The target is a DUF5615 domain-containing protein: MRILFDQGTPAPLRRSLTAHVVSTAYEQGWSTVTNGDLIRLAEQQGFELLITTDTNLRYQQNLQERTIAILVLSTTSWPRIRAAADQVVEVVADLSAGDYCELRIP

Starting minibinder: SRRELRRIIRIIERVLRRRVRDVDDFVYFLQLMLNYALPLFEEFGIIDSDFSDEELEDLIDRVISIAIRSEGEDVEDFYRDVIRELRRVRRRR

A model of the two together, with the target as the first chain:
Amino acid sequence: MRILFDQGTPAPLRRSLTAHVVSTAYEQGWSTVTNGDLIRLAEQQGFELLITTDTNLRYQQNLQERTIAILVLSTTSWPRIRAAADQVVEVVADLSAGDYCELRIP
Amino acid sequence: SRRELRRIIRIIERVLRRRVRDVDDFVYFLQLMLNYALPLFEEFGIIDSDFSDEELEDLIDRVISIAIRSEGEDVEDFYRDVIRELRRVRRRR
């Protein structure tokens, strides 16, 4: 799957997603792009999943009109995300086009 | 200005590249600098200051040291430490 991390998603999480092709917003030149525009750009560039740490996303976007899947992580903390990396990998494997999932990281 | 902002981002990238070889760690520390330090630089007037490139590089190197030391464990501590450094720099001028 072609996966995009938003600017708030820690890049080292990519080490756990080797079954996929992962790009970061920084590597795409989108580090200052708002999440609304980021979703549109990601779809235009053929990304299939956006991983984000913006926990307010569900209040700001009409998620019903998109084809990209979205996974929201509940924290920006890399140590906490790292400890839950196996759970992230499992959730990503089960996502389908247009899915929206929020994953609580303890 | 956008030109001064790009100049400062390039200095951040250059200094960080010298200190961090792993690509994912480089991007991670760059995320910390762009998401948290850069807005503080803007708030404290660093972006459009009359600092020389050498002065900016020295300041940025010290802030990168704070980021590396924190390793992202506590963004609030990183934020506080950067503010303390920027207050010191402004006081000297």

All structures and binding effects described here were computed, not measured.

The first variant carried Glu73→Arg, in a binder loop where the glutamate only grazed the target's Pro79. The predicted verdict on binding was no real change, and the starting design remained the parent. Arginine also just brushed Pro79, although a few contacts shifted elsewhere. A position so peripheral is probably indifferent to the sign of its charge.

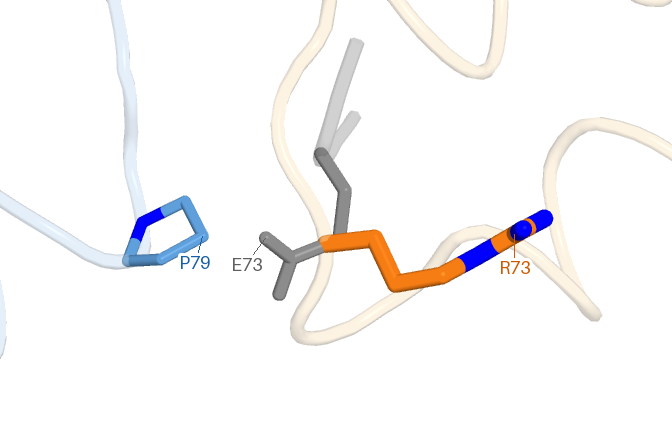
Glu73→Arg near target Pro79, with the old side chain in gray, the new one in orange and the target in blue. Here and below, any dashes link polar atoms that lie close in one sampled model; some don't hold up in repeat predictions, and the text doesn't count them.

Gln31→Leu replaced a residue in the binder's second helix that hydrogen-bonded to the backbone of target Gln7, Thr9 and Ala11. With this mutation, the modelled complex seemed far more loosely bound, and no reliable pose emerged. Leucine is close to glutamine in size but has no amide, which suggests that the site needs hydrogen bonds as well as bulk.

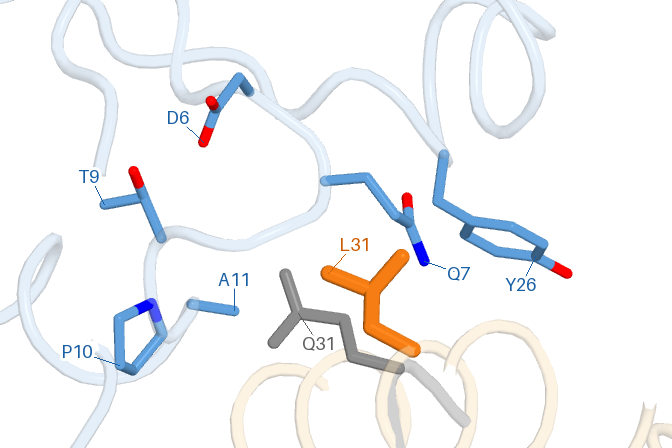
Gln31→Leu overlaid near target Gln7, Thr9 and Ala11.

The next variant combined Glu13→Tyr with Gln31→Trp. Glu13, in the first helix, hydrogen-bonded to target Tyr26, while Gln31 held the target's backbone. The effect on predicted binding was severely detrimental. The binder could not be placed with confidence. Losing the glutamine amide is a plausible cause, but the two mutations could not be judged separately here.

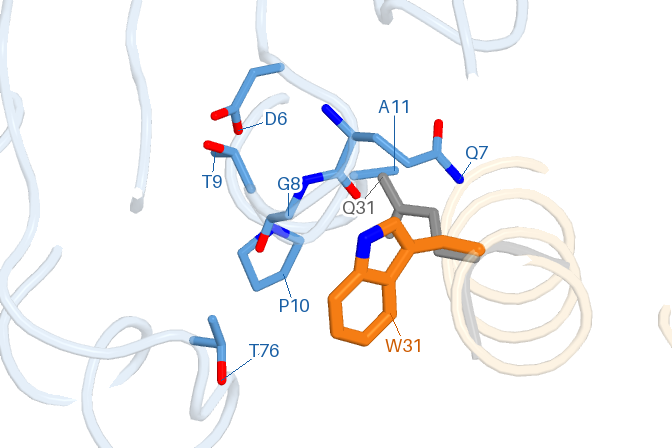
Gln31→Trp overlaid near target Gln7, Thr9, Ala11 and Thr76.

Asp24→Val and Tyr28→Val were made together in the second helix. Asp24 formed salt bridges with target Arg14 and Arg15, and Tyr28 lay against target Pro10, Pro12 and Trp78. The computed outcome was a greatly destabilized complex with no dependable pose. Valine offers neither a charge for arginines nor a broad face for proline and tryptophan rings, so either loss may have been responsible.

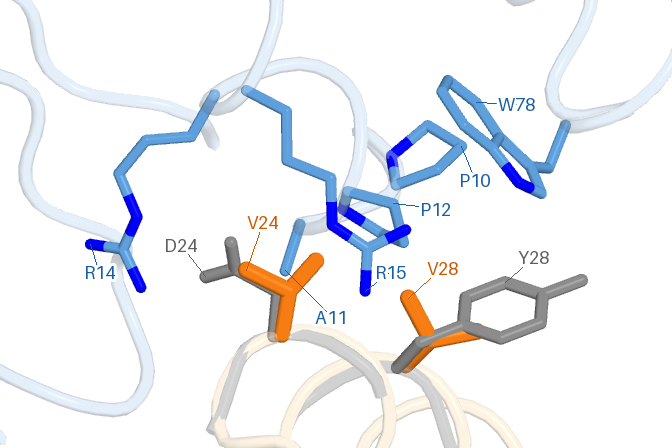
Asp24→Val and Tyr28→Val overlaid near target Pro10, Pro12, Arg14, Arg15 and Trp78.

Asp22→Gly removed a loop side chain that formed a salt bridge with target Arg15. Predicted binding came out weaker than for the parent, and the binder's placement became uncertain. The missing charge may account for this, perhaps along with the flexibility that glycine gives a loop.

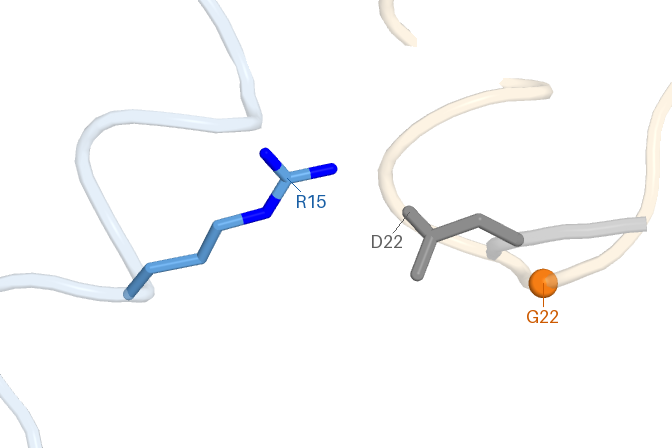
Asp22→Gly beside target Arg15.

Asp24→Glu and Glu55→Asp both conserved charge. Asp24 paired with target Arg14 and Arg15, whereas Glu55, in the third helix, had no lasting contact with the target. Modelled binding by this variant trailed that of the parent, and no clear pose was found. The arginine pair may suit the shorter acid at position 24, although aspartate at 55 could also have weakened its helix.

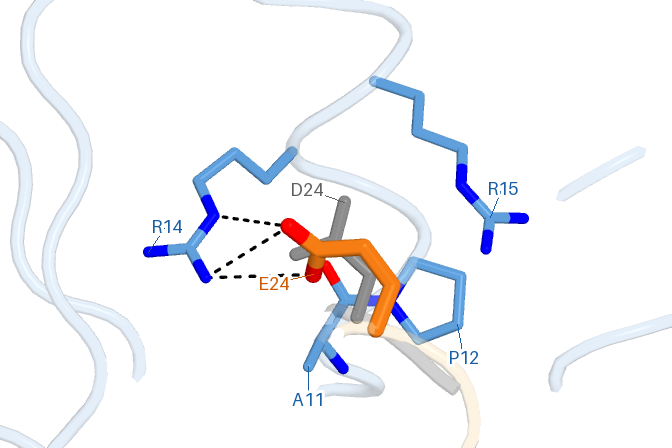
Asp24→Glu near target Arg14 and Arg15.

Asp25→Tyr was paired with Glu71→Val. Asp25, in the second helix, formed another salt bridge with target Arg15, and Glu71, in the third, made no consistent contact. The predicted verdict was greatly improved binding, and this variant became the parent. Tyr25 rested against target Trp78 and Val71 against target Pro79. Covering these nonpolar rings was probably worth more than a salt bridge to an arginine that had other partners, though this comparison could not divide the credit.

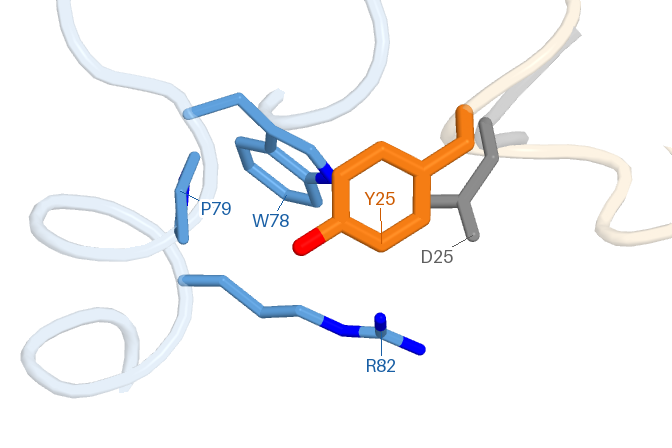
Asp25→Tyr near target Trp78, Pro79 and Arg82.

Tyr25→Val and Leu34→Phe altered the binder residue lying on target Trp78 and one that lightly touched target Tyr26. With both mutations, the modelled complex seemed much more loosely bound. Val25 only skimmed target Arg15, Phe34 met target Ser31, and binder Asn35 lost a hydrogen bond to target Gln7. Valine may be too short to reach the tryptophan, and the larger ring at 34 may have disturbed its neighbor.

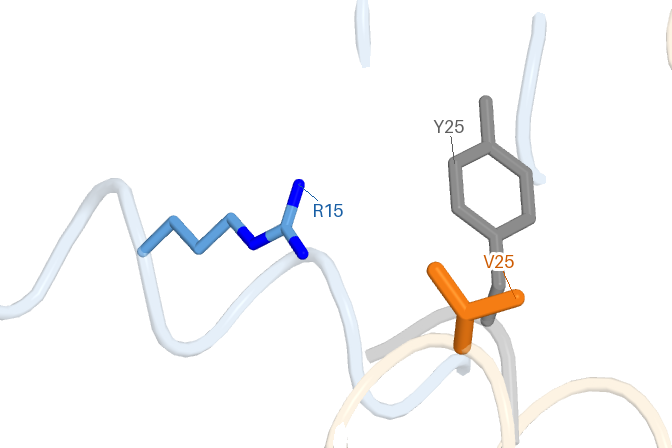
Tyr25→Val beside target Arg15.

Tyr25→Asp and Gln31→Trp changed, respectively, the contact with target Trp78 and the side chain bonded to the backbone of target Gln7, Thr9 and Ala11. Their effect on computed binding was strongly detrimental. No trustworthy pose remained to inspect, but giving up both aromatic packing and the amide's hydrogen bonds is a reasonable explanation.

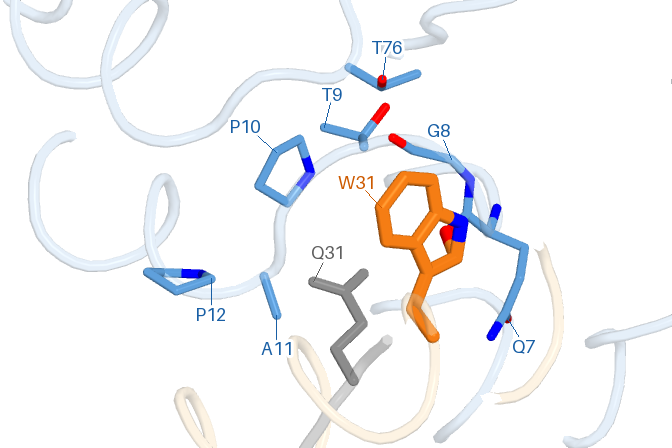
Gln31→Trp near target Gln7, Thr9, Ala11 and Thr76.

Tyr25→Phe removed only the hydroxyl from the ring that lay against target Trp78. The predicted outcome was a less stable complex. Phe25 settled on target Pro12 and Arg15 instead. An aromatic ring alone was apparently insufficient, and the hydroxyl may help to hold it near the tryptophan.

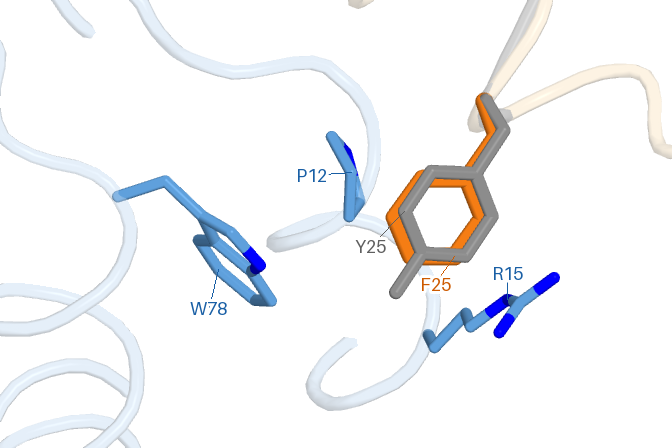
Tyr25→Phe among target Pro12, Arg15 and Trp78.

Gln31→Val put a short, branched side chain where glutamine bonded to the target's backbone and pressed against its Pro10 and Ala11. Computed binding came out far weaker than for the parent. Val31 touched target Gln7 without replacing the hydrogen bonds, and binder Asn35 lost its own bonds to that residue. Gln31 thus seemed to anchor a polar network extending to the next turn of the helix.

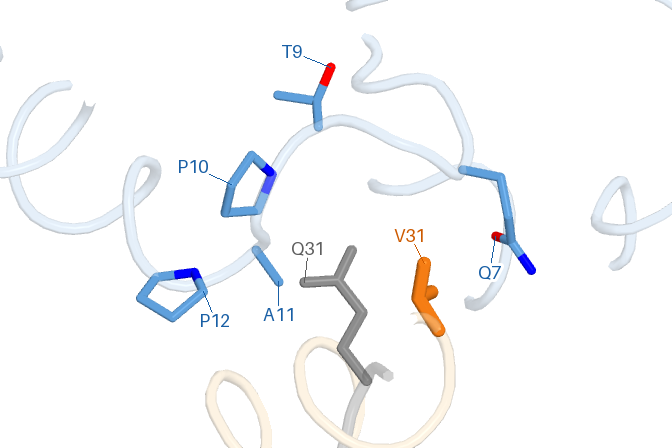
Gln31→Val near target Gln7, Thr9, Pro10 and Ala11.

Tyr79→Ile changed a residue in the binder's fourth helix that had no persistent contact with the target. Predicted binding by this variant surpassed that of the parent, and the mutation was carried forward. Ile79 also stayed off the target, while binder Asn35 gained packing against target Gln7. The contacts did not readily explain the gain, which may have been indirect.

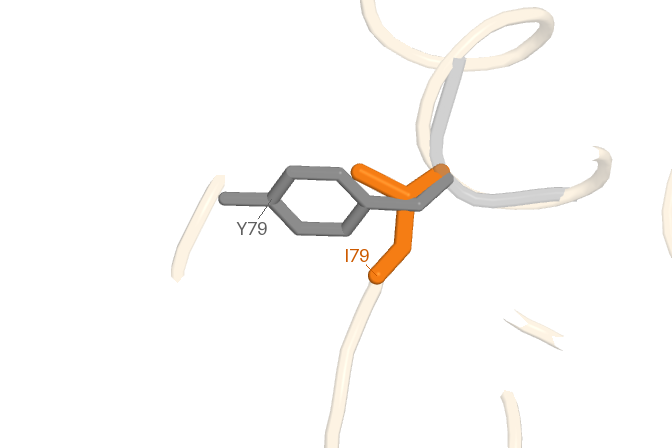
Tyr79→Ile in the binder, with no target residue near enough to be drawn.

Asp74→Pro replaced a loop residue that hydrogen-bonded to target Ser77. With proline there, the computed complex seemed far less tightly bound. Pro74 made no sustained contact, and binder Val27 lost its packing against target Glu27. Proline lacks the carboxylate and also restricts the backbone, so both lost bonding and an altered loop may have contributed.

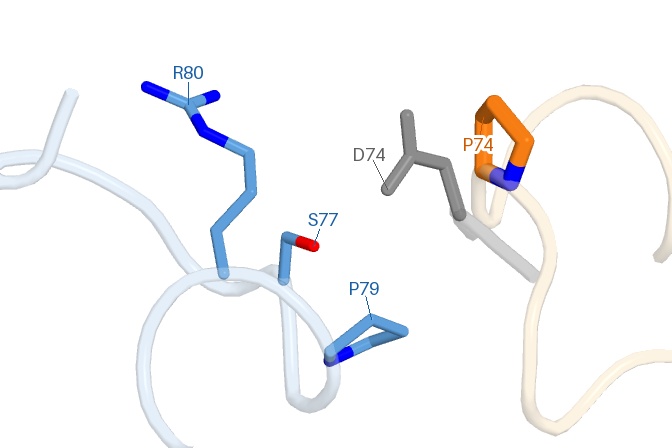
Asp74→Pro near target Ser77, Pro79 and Arg80.

Leu30→Ala shortened a second-helix side chain that leaned on target Tyr26. The effect on predicted binding was favorable, and the variant became the parent. Ala30 still touched the tyrosine, and binder Phe26 now lay against it too. The smaller residue probably left the target's ring more room to nestle against the helix.

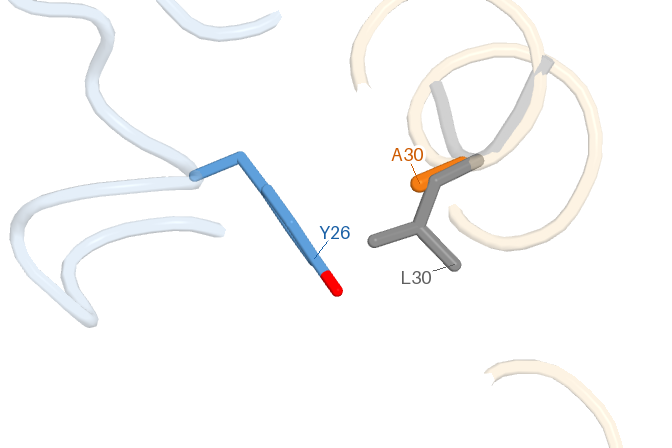
Leu30→Ala beside target Tyr26.

Glu13→Tyr, this time alone, replaced the acid that hydrogen-bonded to target Tyr26. The modelled outcome was a sharply destabilized complex. Tyr13 packed against the target's ring, but the hydrogen bond disappeared, as did the contact from binder Phe26. A carboxylate is a good acceptor for a tyrosine hydroxyl, and ring packing appeared to be a poor substitute.

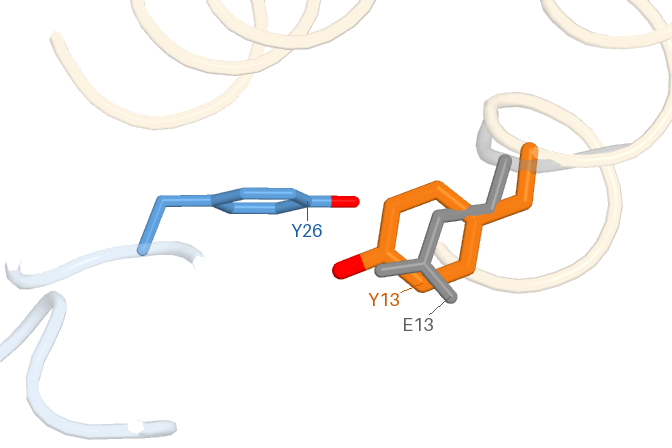
Glu13→Tyr beside target Tyr26.

Val27→Glu was combined with Gln31→Trp. Binder Val27 sat among target Ala11, Thr24, Tyr26 and Glu27, and in this parent Gln31 bonded to the backbone of target Thr9 and Ala11. Predicted binding came out much weaker than for the parent. The new glutamate hydrogen-bonded to target Thr24 but lay close to the target's own Glu27. Trp31 bonded to the backbone of target Gln7 and touched Gly8 and Thr76, while binder Glu13, Phe26 and Ala30 all lost hold of target Tyr26. Charge repulsion, the bulk of tryptophan or both may have outweighed the new contacts.

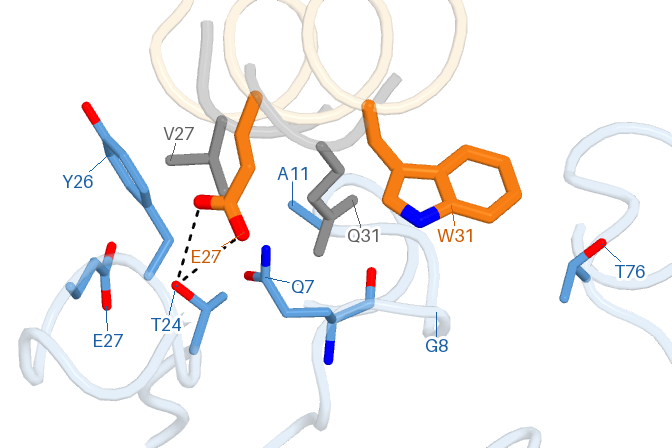
Val27→Glu and Gln31→Trp near target Gln7, Thr24, Tyr26, Glu27 and Thr76.

Tyr25→Asp restored the starting residue where the tyrosine by now lay on target Pro12 and Arg15 and hydrogen-bonded to Trp78. Computed binding by this variant fell far behind that of the parent. The binder shifted, its Asp25 and Asp22 both pairing with target Arg82. Binder Asp22, Asp24 and Glu13 lost their respective links to target Arg15, Arg14 and Tyr26. This single mutation suggested that Tyr25 helps to set the pose and supplied much of the gain first seen alongside Glu71→Val.

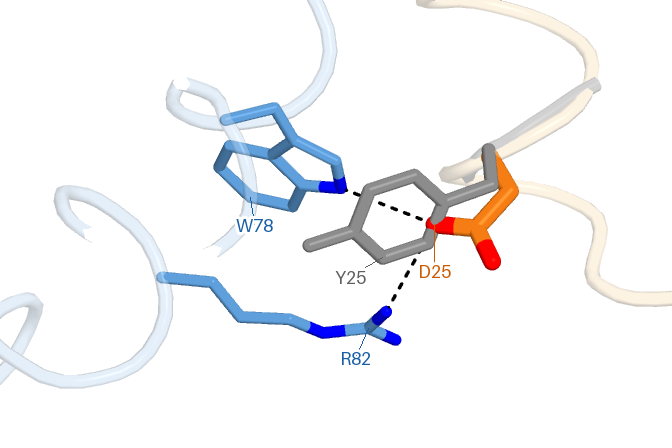
Tyr25→Asp near target Trp78 and Arg82.

Asp22→Glu lengthened the loop acid that paired with target Arg15. The predicted verdict was steady binding, and the parent was retained. Glu22 kept the salt bridge and also lay against the arginine. Taken with the glycine variant, this implied that charge matters more here than exact length.

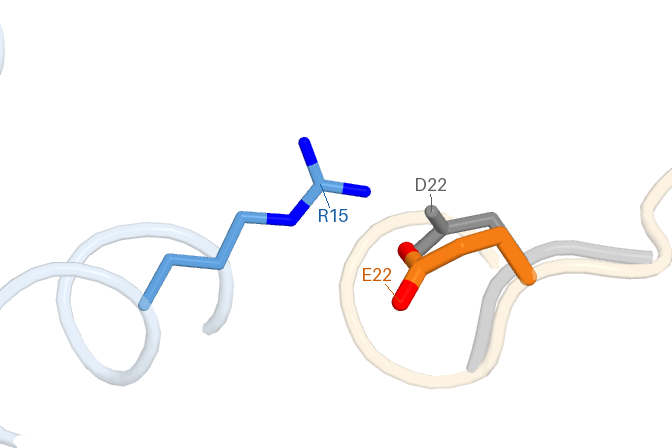
Asp22→Glu beside target Arg15.

The best design carried Asp25→Tyr, Leu30→Ala, Glu71→Val and Tyr79→Ile. It had a confidently modelled interface and was predicted to bind far better than the starting design.

Final sequence: SRRELRRIIRIIERVLRRRVRDVDYFVYFAQLMLNYALPLFEEFGIIDSDFSDEELEDLIDRVISIAIRSVGEDVEDFIRDVIRELRRVRRRR

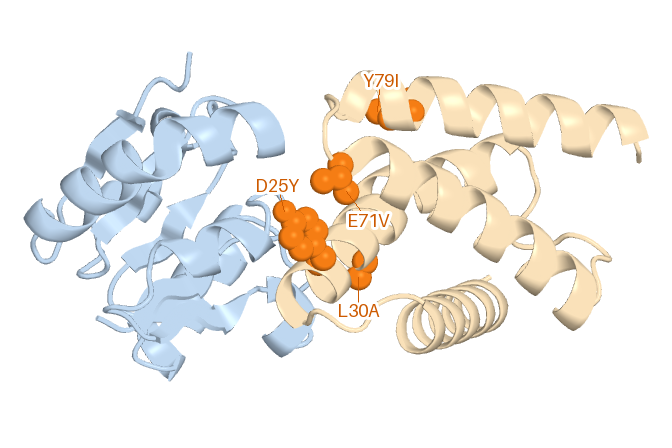
The final complex, with the target in pale blue, the binder in pale orange and the side chains that differ from the start as orange spheres.

Against this target, the predictions favor an interface carried by the binder's second helix, with Gln31 bonding to the target's backbone and Asn35 to target Gln7. They favor tyrosine at 25, whose ring and hydroxyl suit the patch around target Pro12 and Trp78, next to binder Tyr28. Target Tyr26 is best met by a hydrogen bond from Glu13 and a nonpolar surface of Phe26, Val27, Leu34 and a small Ala30. Acids complete the interface: aspartate or glutamate at 22 for target Arg15, Asp24 for target Arg14 and Arg15, and Asp74 for target Ser77 and Arg80. Away from the target, isoleucine is preferred to tyrosine at binder position 79. Support is less direct for binder positions 24, 27, 28, 34 and 71, which changed only in pairs, and for 26 and 35, which never changed.

The predictions argue against hydrophobic replacements for Gln31, aspartate or even phenylalanine at 25, tyrosine at 13, glycine at 22 and proline at 74. Less certainly, they also discourage an acid at binder position 27, where it would face the target's own glutamate.